# Side-chain swaps in an antibody against GroES

The surface covered by this antibody Fv combined a short helix, neighboring strands and loops, and the end of the target chain. The target was the co-chaperone GroES from Cetobacterium. All structures and binding outcomes were computed predictions, and none was measured.

Target sequence: MNIKPIGKRVLIEKIQQEEKTTSGILLLATNTEKTYSLGKIISLSENSEIIEQFNVNDSIIFKNSSGFQINTDGLEFIMLDLDEILGVIENKKD

Starting antibody: VH: QVQLVQSGAEVKKPGASVKVSCKASGYIIFFYRQNWVRQAPGQGLEWMGLIRPSNGDANYAQKLQGRVTMTTDTSTSTAYMELRSLRSDDTAVYYCARNQRGKPFNYWGQGTLVTVSS VL: DIQMTQSPSSLSASVGDRVTITCKASQNVDTRLGWYQQKPGKAPKRLIYSVKYLSSGVPSRFSGSGSGTEFTLTISNLQPEDFATYYCQQAYSREVTFGQGTKLEIK

Here is the predicted structure of the unmutated complex.
């Protein structure tokens, strides 16, 4: 299945990354209350603001419970508006 | 609204060090790569390296490895580039610039002229 | 390092002309390619990102195309303000590299 976002939107998969003591934001996520979630971009709209800021396969941080959840074929996707994305997170190996 | 403002011009002697600052406004620097690019008089653009404020990791151009240090202070939204053991061929305009991974630099500072003369 | 080679290195043209600047990468850079305009004494200004997308405020007479290893910047209906130096840049690898520049001069 291929979902292509329209407007100022991205499609992501929510990710459950390993918690690492030295991985910055992930270390903070093991504290008492999480205020954010992590996702991997699987599709982008062709909106210029989206294309300017993001790549497919980027890891992003967004507010908990944001966006519209889409469950299909046993996979969980979330459609996010640009305003719901807090930032892009890069892996050290990049 | 996004703006990068650099420190002023500097004159240095060979062997000295220079540290150029780049103050960002209109965005949260934590989420963006901070790049440094220099341009010698009459020459093209030379990428010097970048730093990722989110994890403090830096990548430097191989030519400059060992002579350059890039840092950020997220509390003041300021990026720094320090170049050591200056030589006359380090005379250039130094720019800071912002990007996301895989994208060209969308905002540039005004440039800082560093002159190295004996 | 990925080397970026621009051609031509300089170019003379008249107002109203259409010009094409080519940029070749030594390796596949996918679509992670941009174009900059620089006027003397000024910082570079990004014109195009991701091969073909115009930055805000850039006139539609500018266009970009290409993929992989070969890219072009086309300027139609040249205006007096378009006489400048143009650089391509790849953002695929860890070491960002620029083309050597193309100086566009009035004939």
């Amino acid at each position: 299945m291929n979902i292509k976002p329209i407007g100022k939107r991205v499609l992501i998969e929510k990710i459950q990354q390993e918690e690492k003591t030295t991985s910055g934001i992930l270390l903070l996520a093991t504290n008492t209350e999480k205020t954010y979630s992590l996702g991997k971009i699987i599709s982008l709209s062709e909106n210029s603001e989206i294309i300017e800021q993001f790549n497919v396969n980027d890891s992003i941080i967004f507010k908990n419970s944001s966006g519209f959840q889409i469950n299909t074929d046993g996979l969980e996707f979330i459609m996010l508006d640009l305003d719901e994305i807090l930032g892009v997170i890069e892996n050290k190996k990049d | 609204q996004v703006q990068l403002v650099q420190s002023g011009a500097e004159v240095k002697k060979p062997g000295a060090s220079v540290k150029v600052s780049c103050k960002a406004s209109g965005y949260i620097i934590f989420f963006y790569r901070q790049n440094w690019v220099r341009q010698a008089p009459g020459q093209g653009l030379e990428w010097m390296g970048l730093i990722r404020p989110s994890n403090g990791d830096a990548n430097y151009a191989q030519k400059l490895q060992g002579r350059v240090t890039m840092t950020t202070d997220t509390s003041t939204s300021t990026a720094y580039m320090e170049l050591r053991s200056l030589r006359s061929d380090d005379t250039a305009v130094y720019y800071c610039a912002r990007n996301q991974r895989g994208k060209p630099f969308n905002y540039w500072g005004q440039g800082t002229l560093v002159t190295v003369s004996s | 390092d990925i080397q970026m080679t621009q051609s031509p290195s300089s170019l003379s043209a008249s107002v109203g002309d259409r010009v094409t600047i080519t940029c070749k990468a030594s390796q596949n850079v996918d679509t992670r390619l941009g174009w900059y305009q620089q006027k003397p004494g000024k910082a570079p200004k990004r014109l195009i990102y991701s091969v073909k997308y115009l930055s805000s405020g850039v006139p539609s007479r500018f266009s970009g195309s290409g993929s992989g290893t070969e890219f072009t910047l086309t300027i139609s209906n040249l205006q007096p303000e378009d006489f400048a130096t143009y650089y391509c840049q790849q953002a695929y690898s860890r070491e960002v590299t620029f083309g050597q520049g193309t100086k566009l001069e009035i004939k």

Antibody residues are labeled heavy or light and numbered sequentially along each chain. Each variant was compared with the reference, the best design up to that point.

## Heavy R33N and heavy D57T

Heavy R33 in CDR-H1 formed a salt bridge with target E90, while heavy D57 in CDR-H2 grazed target K92. Scoring the pair suggested poorer binding, so the starting design remained the reference. No reliable pose emerged. Losing a positive charge near target E90 may have hurt, but neither swap was isolated.

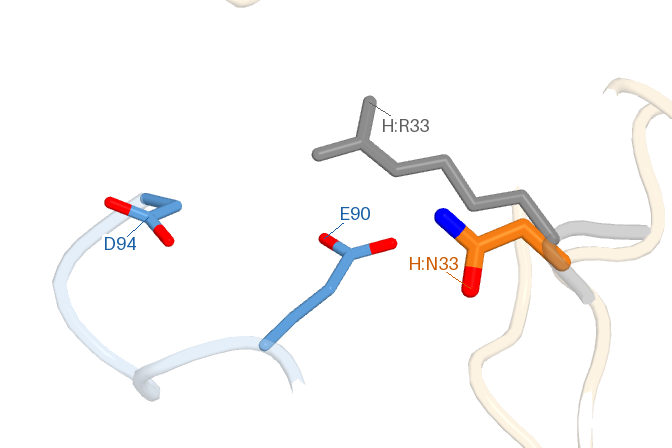
Heavy R33N is overlaid on the earlier pose, with the old side chain gray, the new one orange, and target E90 and D94 blue. Here and below, any dashes link polar atoms that lie close in one sampled model; the description keeps to bonds found in a majority of the models.

## Heavy R52Y and light S50Y

Heavy R52 in CDR-H2 also paired with target E90, and light S50 in CDR-L2 brushed target I51. Predicted binding deteriorated, and the variant was dropped. Its pose was uncertain, leaving both lost charge and added bulk as possible causes.

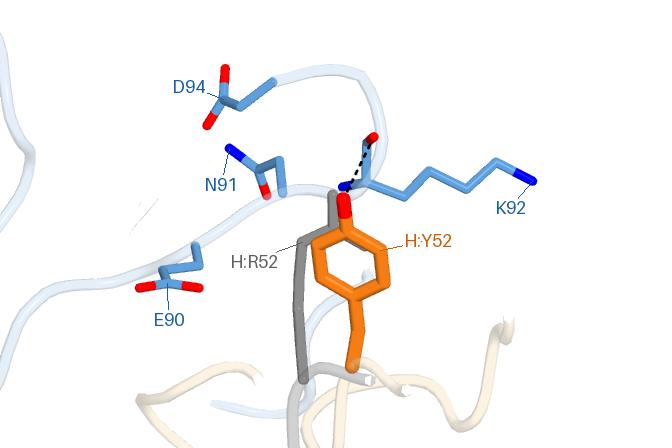
Heavy R52Y is shown with target E90, N91, K92 and D94.

## Heavy F31L and heavy R101Y

Heavy F31 in CDR-H1 lay against target I61 and G87. Heavy R101 in CDR-H3 made a backbone hydrogen bond to target N55 and a salt bridge with target D94. The prediction was favorable, and this variant became the reference.

In a shifted pose, heavy Y101 rested on target V88 and E90 and hydrogen-bonded to the target N91 backbone, while heavy L31 had no steady contact. Light D30 bonded to target N57, and light R32 met target N55 and paired with target D58. Heavy R33 and Q100 lost their holds on target E90 and V88, respectively. The tyrosine's fit plausibly helped, although either swap could have driven the shift.

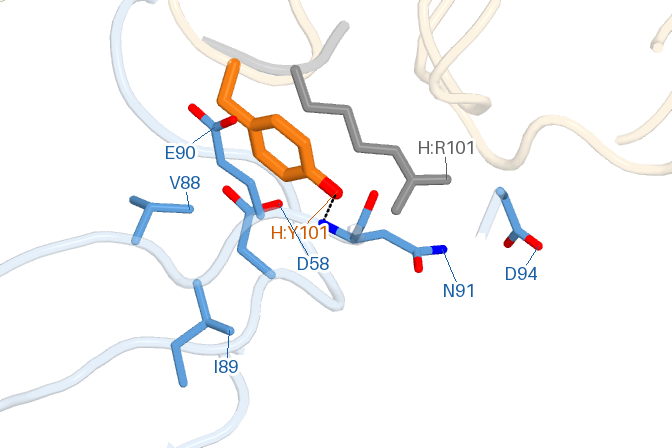
Heavy R101Y is shown with target V88, E90, N91 and D94.

## Heavy R33T and light Y53H

Heavy R33 now only grazed target E90. Light Y53 in CDR-L2 lay against target E46 and I51, hydrogen-bonding to the glutamate. Scoring suggested much poorer binding, and both swaps were discarded. Without a dependable pose, contacts could not explain the large loss.

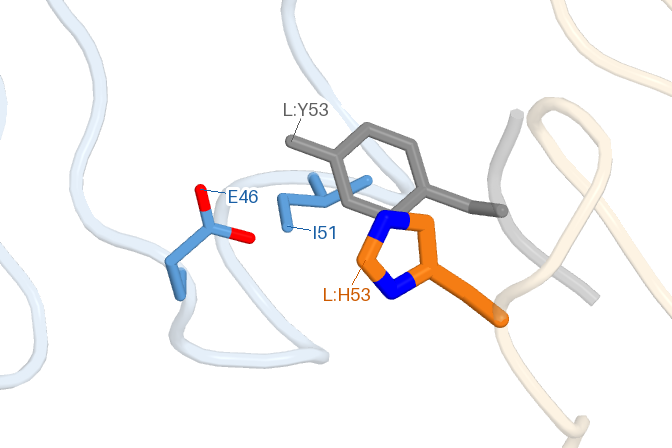
Light Y53H is shown with target E46 and I51.

## Heavy Y101W and light S93A

Heavy Y101 touched target V88, E90 and the N91 backbone, while light S93 in CDR-L3 skimmed target D94. Modeled binding deteriorated, and the reference stood. Tryptophan kept the packing and made a backbone hydrogen bond to target N55, but lost the bond to target N91. Alanine had no stable contact. The tyrosine hydroxyl may therefore have mattered more than ring size.

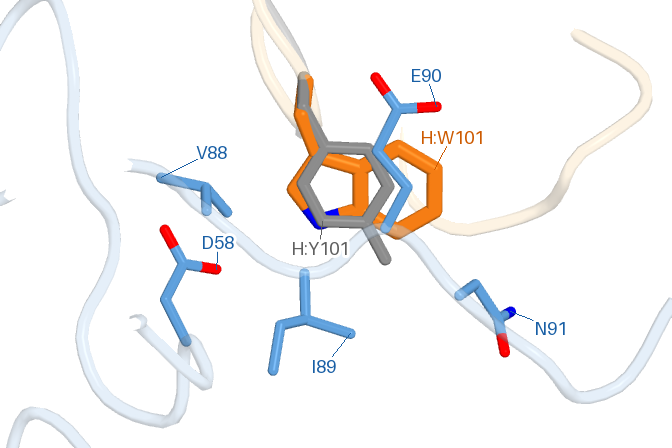
Heavy Y101W is shown with target V88, E90 and N91.

## Light Y53H

Light Y53, which contacted target E46 and I51, was next changed alone. The swap was predicted to be unfavorable and was not kept. Histidine still met target I51 but lost target E46, perhaps because its shorter side chain could not reach in this pose. The loss was smaller than with heavy R33T included, suggesting that heavy R33 mattered despite its slight contact.

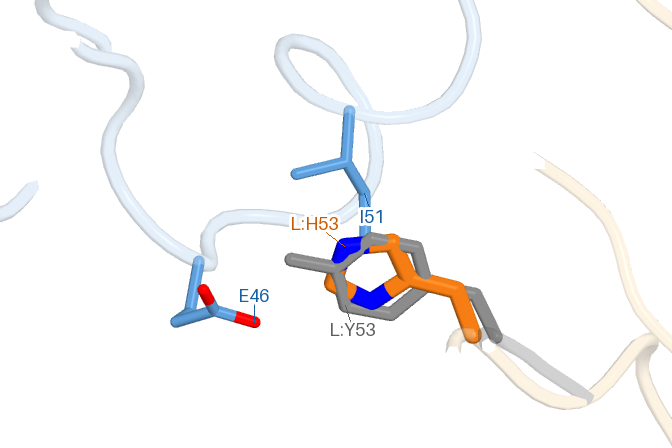
Light Y53H appears beside target E46 and I51.

## Heavy K103L and light R94S

Heavy K103 in CDR-H3 hydrogen-bonded to target N55 and to the backbone of target I51 and F54, while lying against target E52. Light R94 in CDR-L3 rested on target D94. Scoring suggested far poorer binding, and the pair was rejected. No convincing pose was found. Leucine's side chain cannot donate lysine's hydrogen bonds, a likely cost, though the serine may have contributed.

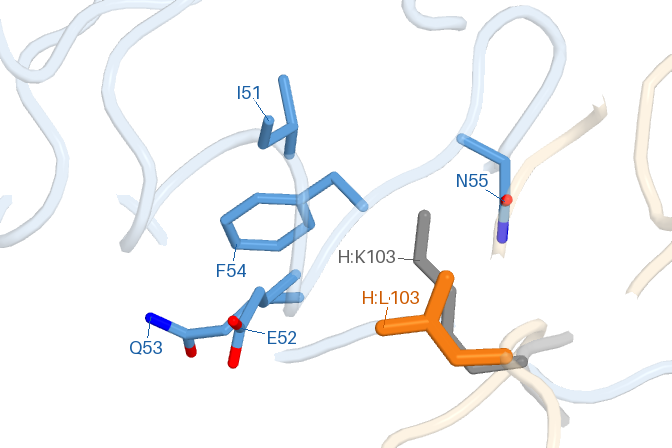
Heavy K103L is overlaid on the earlier pose beside target I51, E52, F54 and N55.

## Heavy G102S and light Y49L

Heavy G102 in CDR-H3 lightly touched target N55, and light Y49 in the framework covered target I51 and E52. Predicted binding deteriorated sharply, leaving the reference unchanged. The pose was unresolved. Glycine permits backbone shapes that serine disfavors, so loop strain was one possible cause.

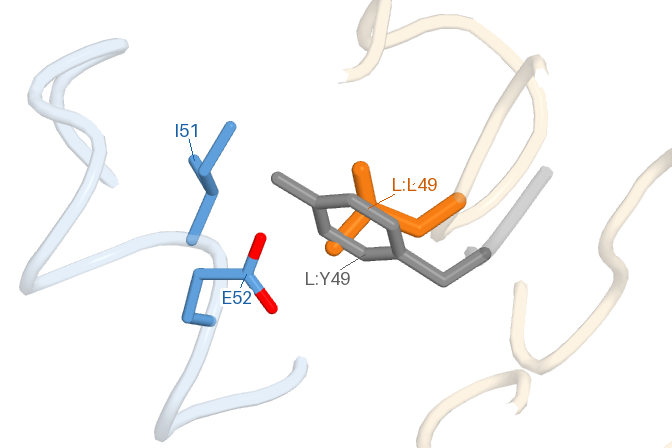
Light Y49L is shown with target I51 and E52.

## Heavy R33K and heavy Y101F

Heavy R33 brushed target E90, while heavy Y101 covered target V88 and E90 and bonded to target N91. The prediction was strongly unfavorable, and neither swap was retained. Although both were conservative, the complex could not be placed reliably. Removing the tyrosine hydroxyl or arginine's branched, hydrogen-bonding tip could have been responsible.

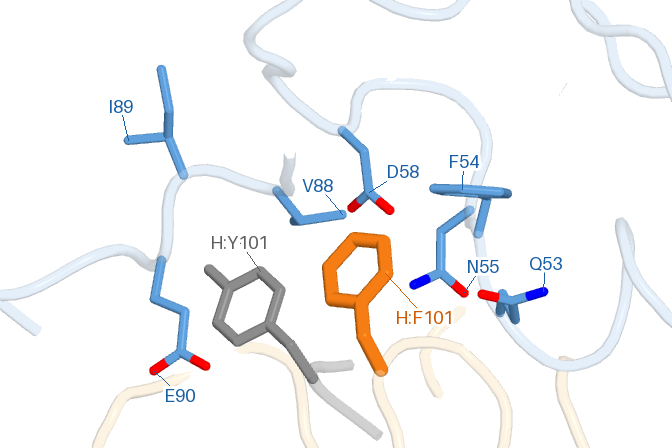
Heavy Y101F is overlaid on the earlier pose near target N55, D58, V88 and E90.

## Heavy R52N

Heavy R52 lay against target E90 in a salt bridge. Scoring the swap suggested poorer binding, so arginine stayed. Asparagine made no lasting contact, probably because it was short and neutral. Heavy R33 took up a salt bridge with target E90 and light R94 met target K92, apparently without compensating.

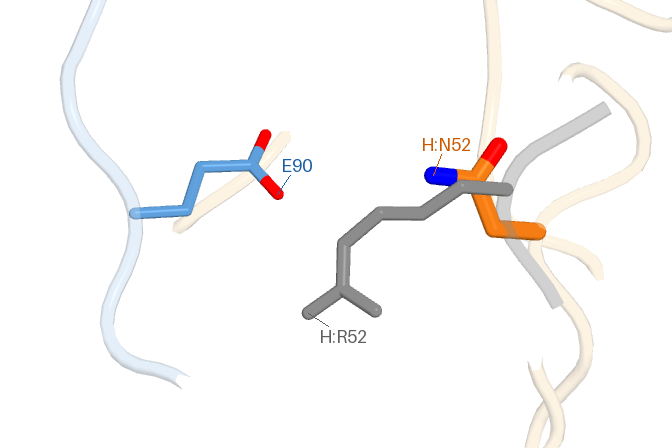
Heavy R52N is shown with target E90.

## Light Y49L and light R94L

Light Y49 covered target I51 and E52, and light R94 touched target D94. Predicted binding improved, making this variant the reference.

Both leucines preserved those contacts, and light L94 and E95 added backbone hydrogen bonds to target D94. Salt bridges formed between heavy D57 and target K92 and between light R46 and target E52, while light Y53 lost its hydrogen bond to target E46. Better seating of the target's chain end may explain the gain, though neither swap could be credited alone. The tolerance of light Y49L here pointed toward heavy G102S as the earlier liability.

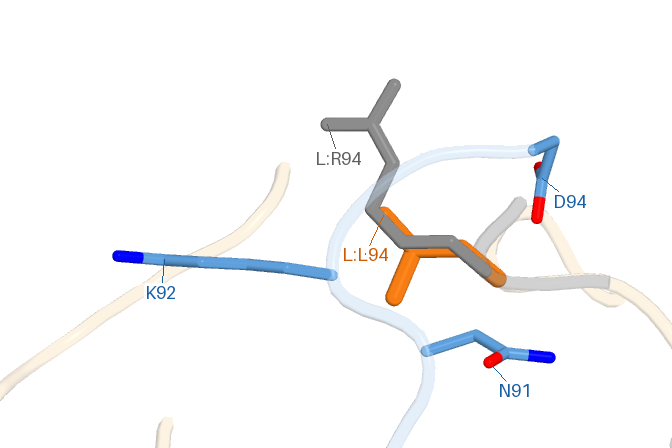
Light R94L is shown with target N91, K92 and D94.

## Light D30E

In this reference, light D30 in CDR-L1 only just reached target N57. The swap was predicted to be favorable and was carried into the reference. Glutamate hydrogen-bonded to target N57, and heavy G102 gained a backbone bond to target N55. An extra methylene probably supplied the reach without changing the charge.

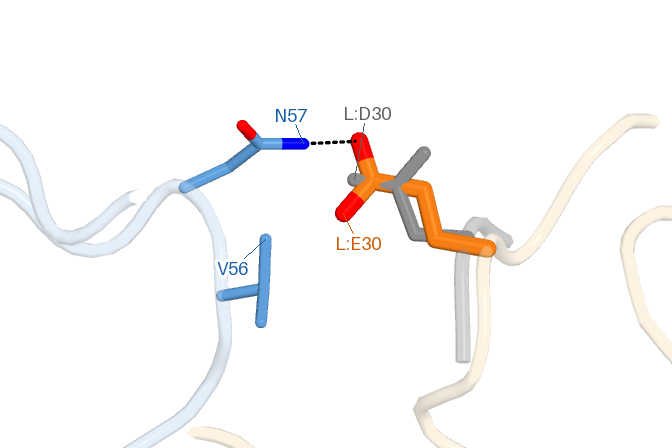
Light D30E is shown with target V56 and N57.

## Heavy Y101E and light E95K

Heavy Y101 sat on target V88 and E90 and bonded to target N91, while light E95 in CDR-L3 now grazed target D94. Scoring suggested much poorer binding, and the reference held. Lysine touched target D94, but the new glutamate lay close to the likewise negative target E90. Heavy G102 lost its bond to target N55, and heavy K103 its packing against target F54. Charge repulsion and loss of the ring were likely contributors.

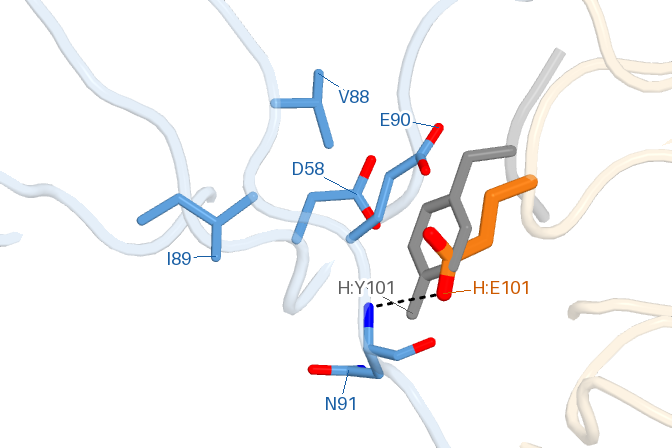
Heavy Y101E is shown with target D58, V88, E90 and N91.

## Light Y53H, revisited

Light Y53 still lay against target E46 and I51, but without its former hydrogen bond. Predicted binding remained comparable, and tyrosine was kept. Histidine touched target I51 and this time bonded to target E46, while light L94 lost its packing against target D94. The swap's cost thus seemed to depend on which side chain could bond to target E46 in a given background.

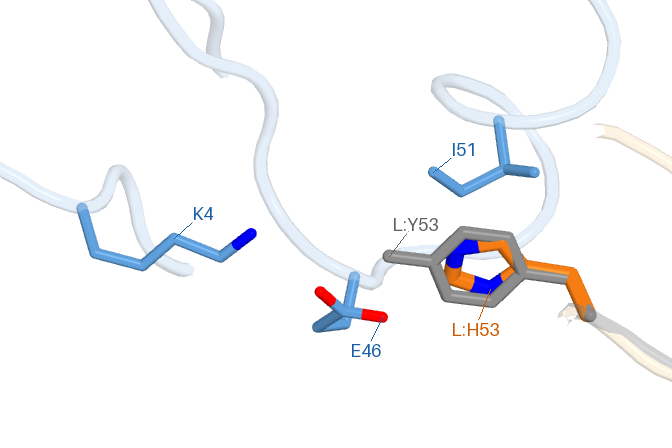
Light Y53H is shown with target K4, E46 and I51.

## Light S50K and light Y92S

Light S50 skimmed target I51 and N55, and light Y92 in CDR-L3 brushed target D94. The prediction was strongly unfavorable, and the pair was set aside. No trustworthy pose emerged, and such marginal contacts did not explain the loss. Crowding at light position 50 was conceivable, since both variants that enlarged it fared worse.

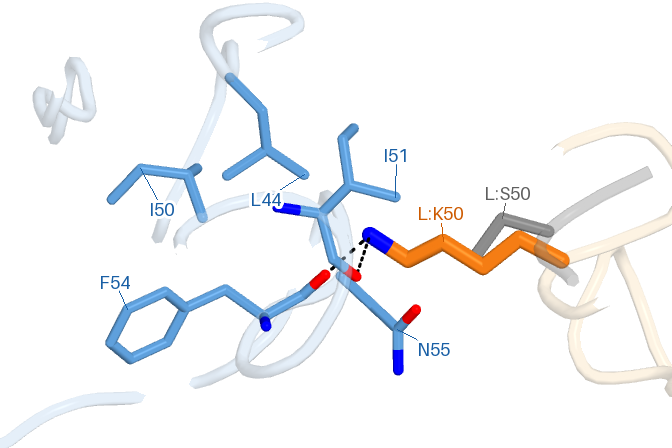
Light S50K is shown with target I51, F54 and N55.

## Light R32F

Light R32 in CDR-L1 lay against target N55, hydrogen-bonded to the target V56 backbone and formed a salt bridge with target D58. Modeled binding deteriorated greatly, so arginine remained. Phenylalanine kept only the packing, and heavy G102 and light L94 lost their backbone bonds to the target. This site apparently needed a charged hydrogen-bond donor, which a nonpolar ring could not replace.

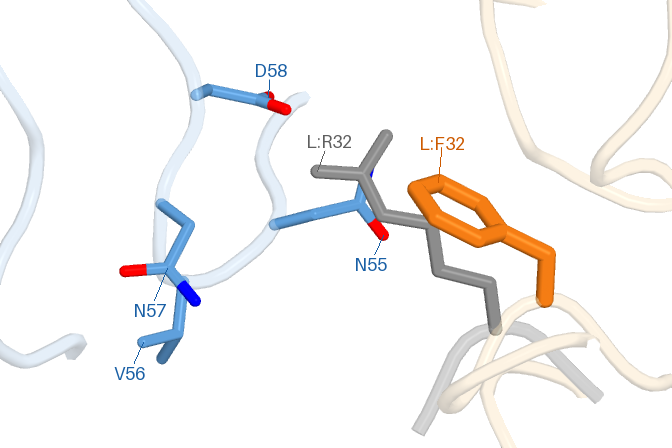
Light R32F is shown with target N55, V56, N57 and D58.

## The final design and the target's preferences

The best design carried heavy F31L and R101Y with light D30E, Y49L and R94L. It was predicted to bind far better than the start, with moderate confidence in the modeled interface.

Final antibody: VH: QVQLVQSGAEVKKPGASVKVSCKASGYIIFLYRQNWVRQAPGQGLEWMGLIRPSNGDANYAQKLQGRVTMTTDTSTSTAYMELRSLRSDDTAVYYCARNQYGKPFNYWGQGTLVTVSS VL: DIQMTQSPSSLSASVGDRVTITCKASQNVETRLGWYQQKPGKAPKRLILSVKYLSSGVPSRFSGSGSGTEFTLTISNLQPEDFATYYCQQAYSLEVTFGQGTKLEIK

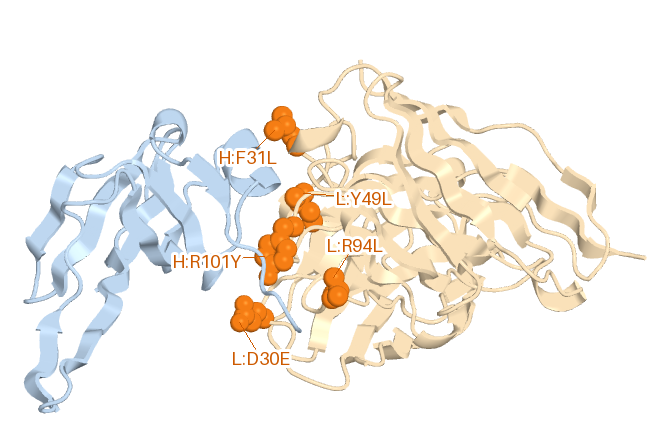
The final complex is shown with the target pale blue, the antibody pale orange, and side chains changed from the start as orange spheres.

The predictions favored arginines facing the target's acids: heavy R52 at target E90, light R32 at target D58 and, though never varied, light R46 at target E52. In CDR-H3 they favored tyrosine at heavy 101 to cover target V88 and bond to target N91, glycine at heavy 102, and lysine at heavy 103 to bond to the target backbone, although these preferences rested on paired swaps. Glutamate at light 30 suited target N57, and leucines at light 49 and 94 together suited target I51, E52 and D94.

The predictions argued against neutralizing heavy R52 or light R32 and, less directly, against placing an acid beside target E90, enlarging light S50 or replacing heavy R33. A faint contact was no assurance that a position was free to change.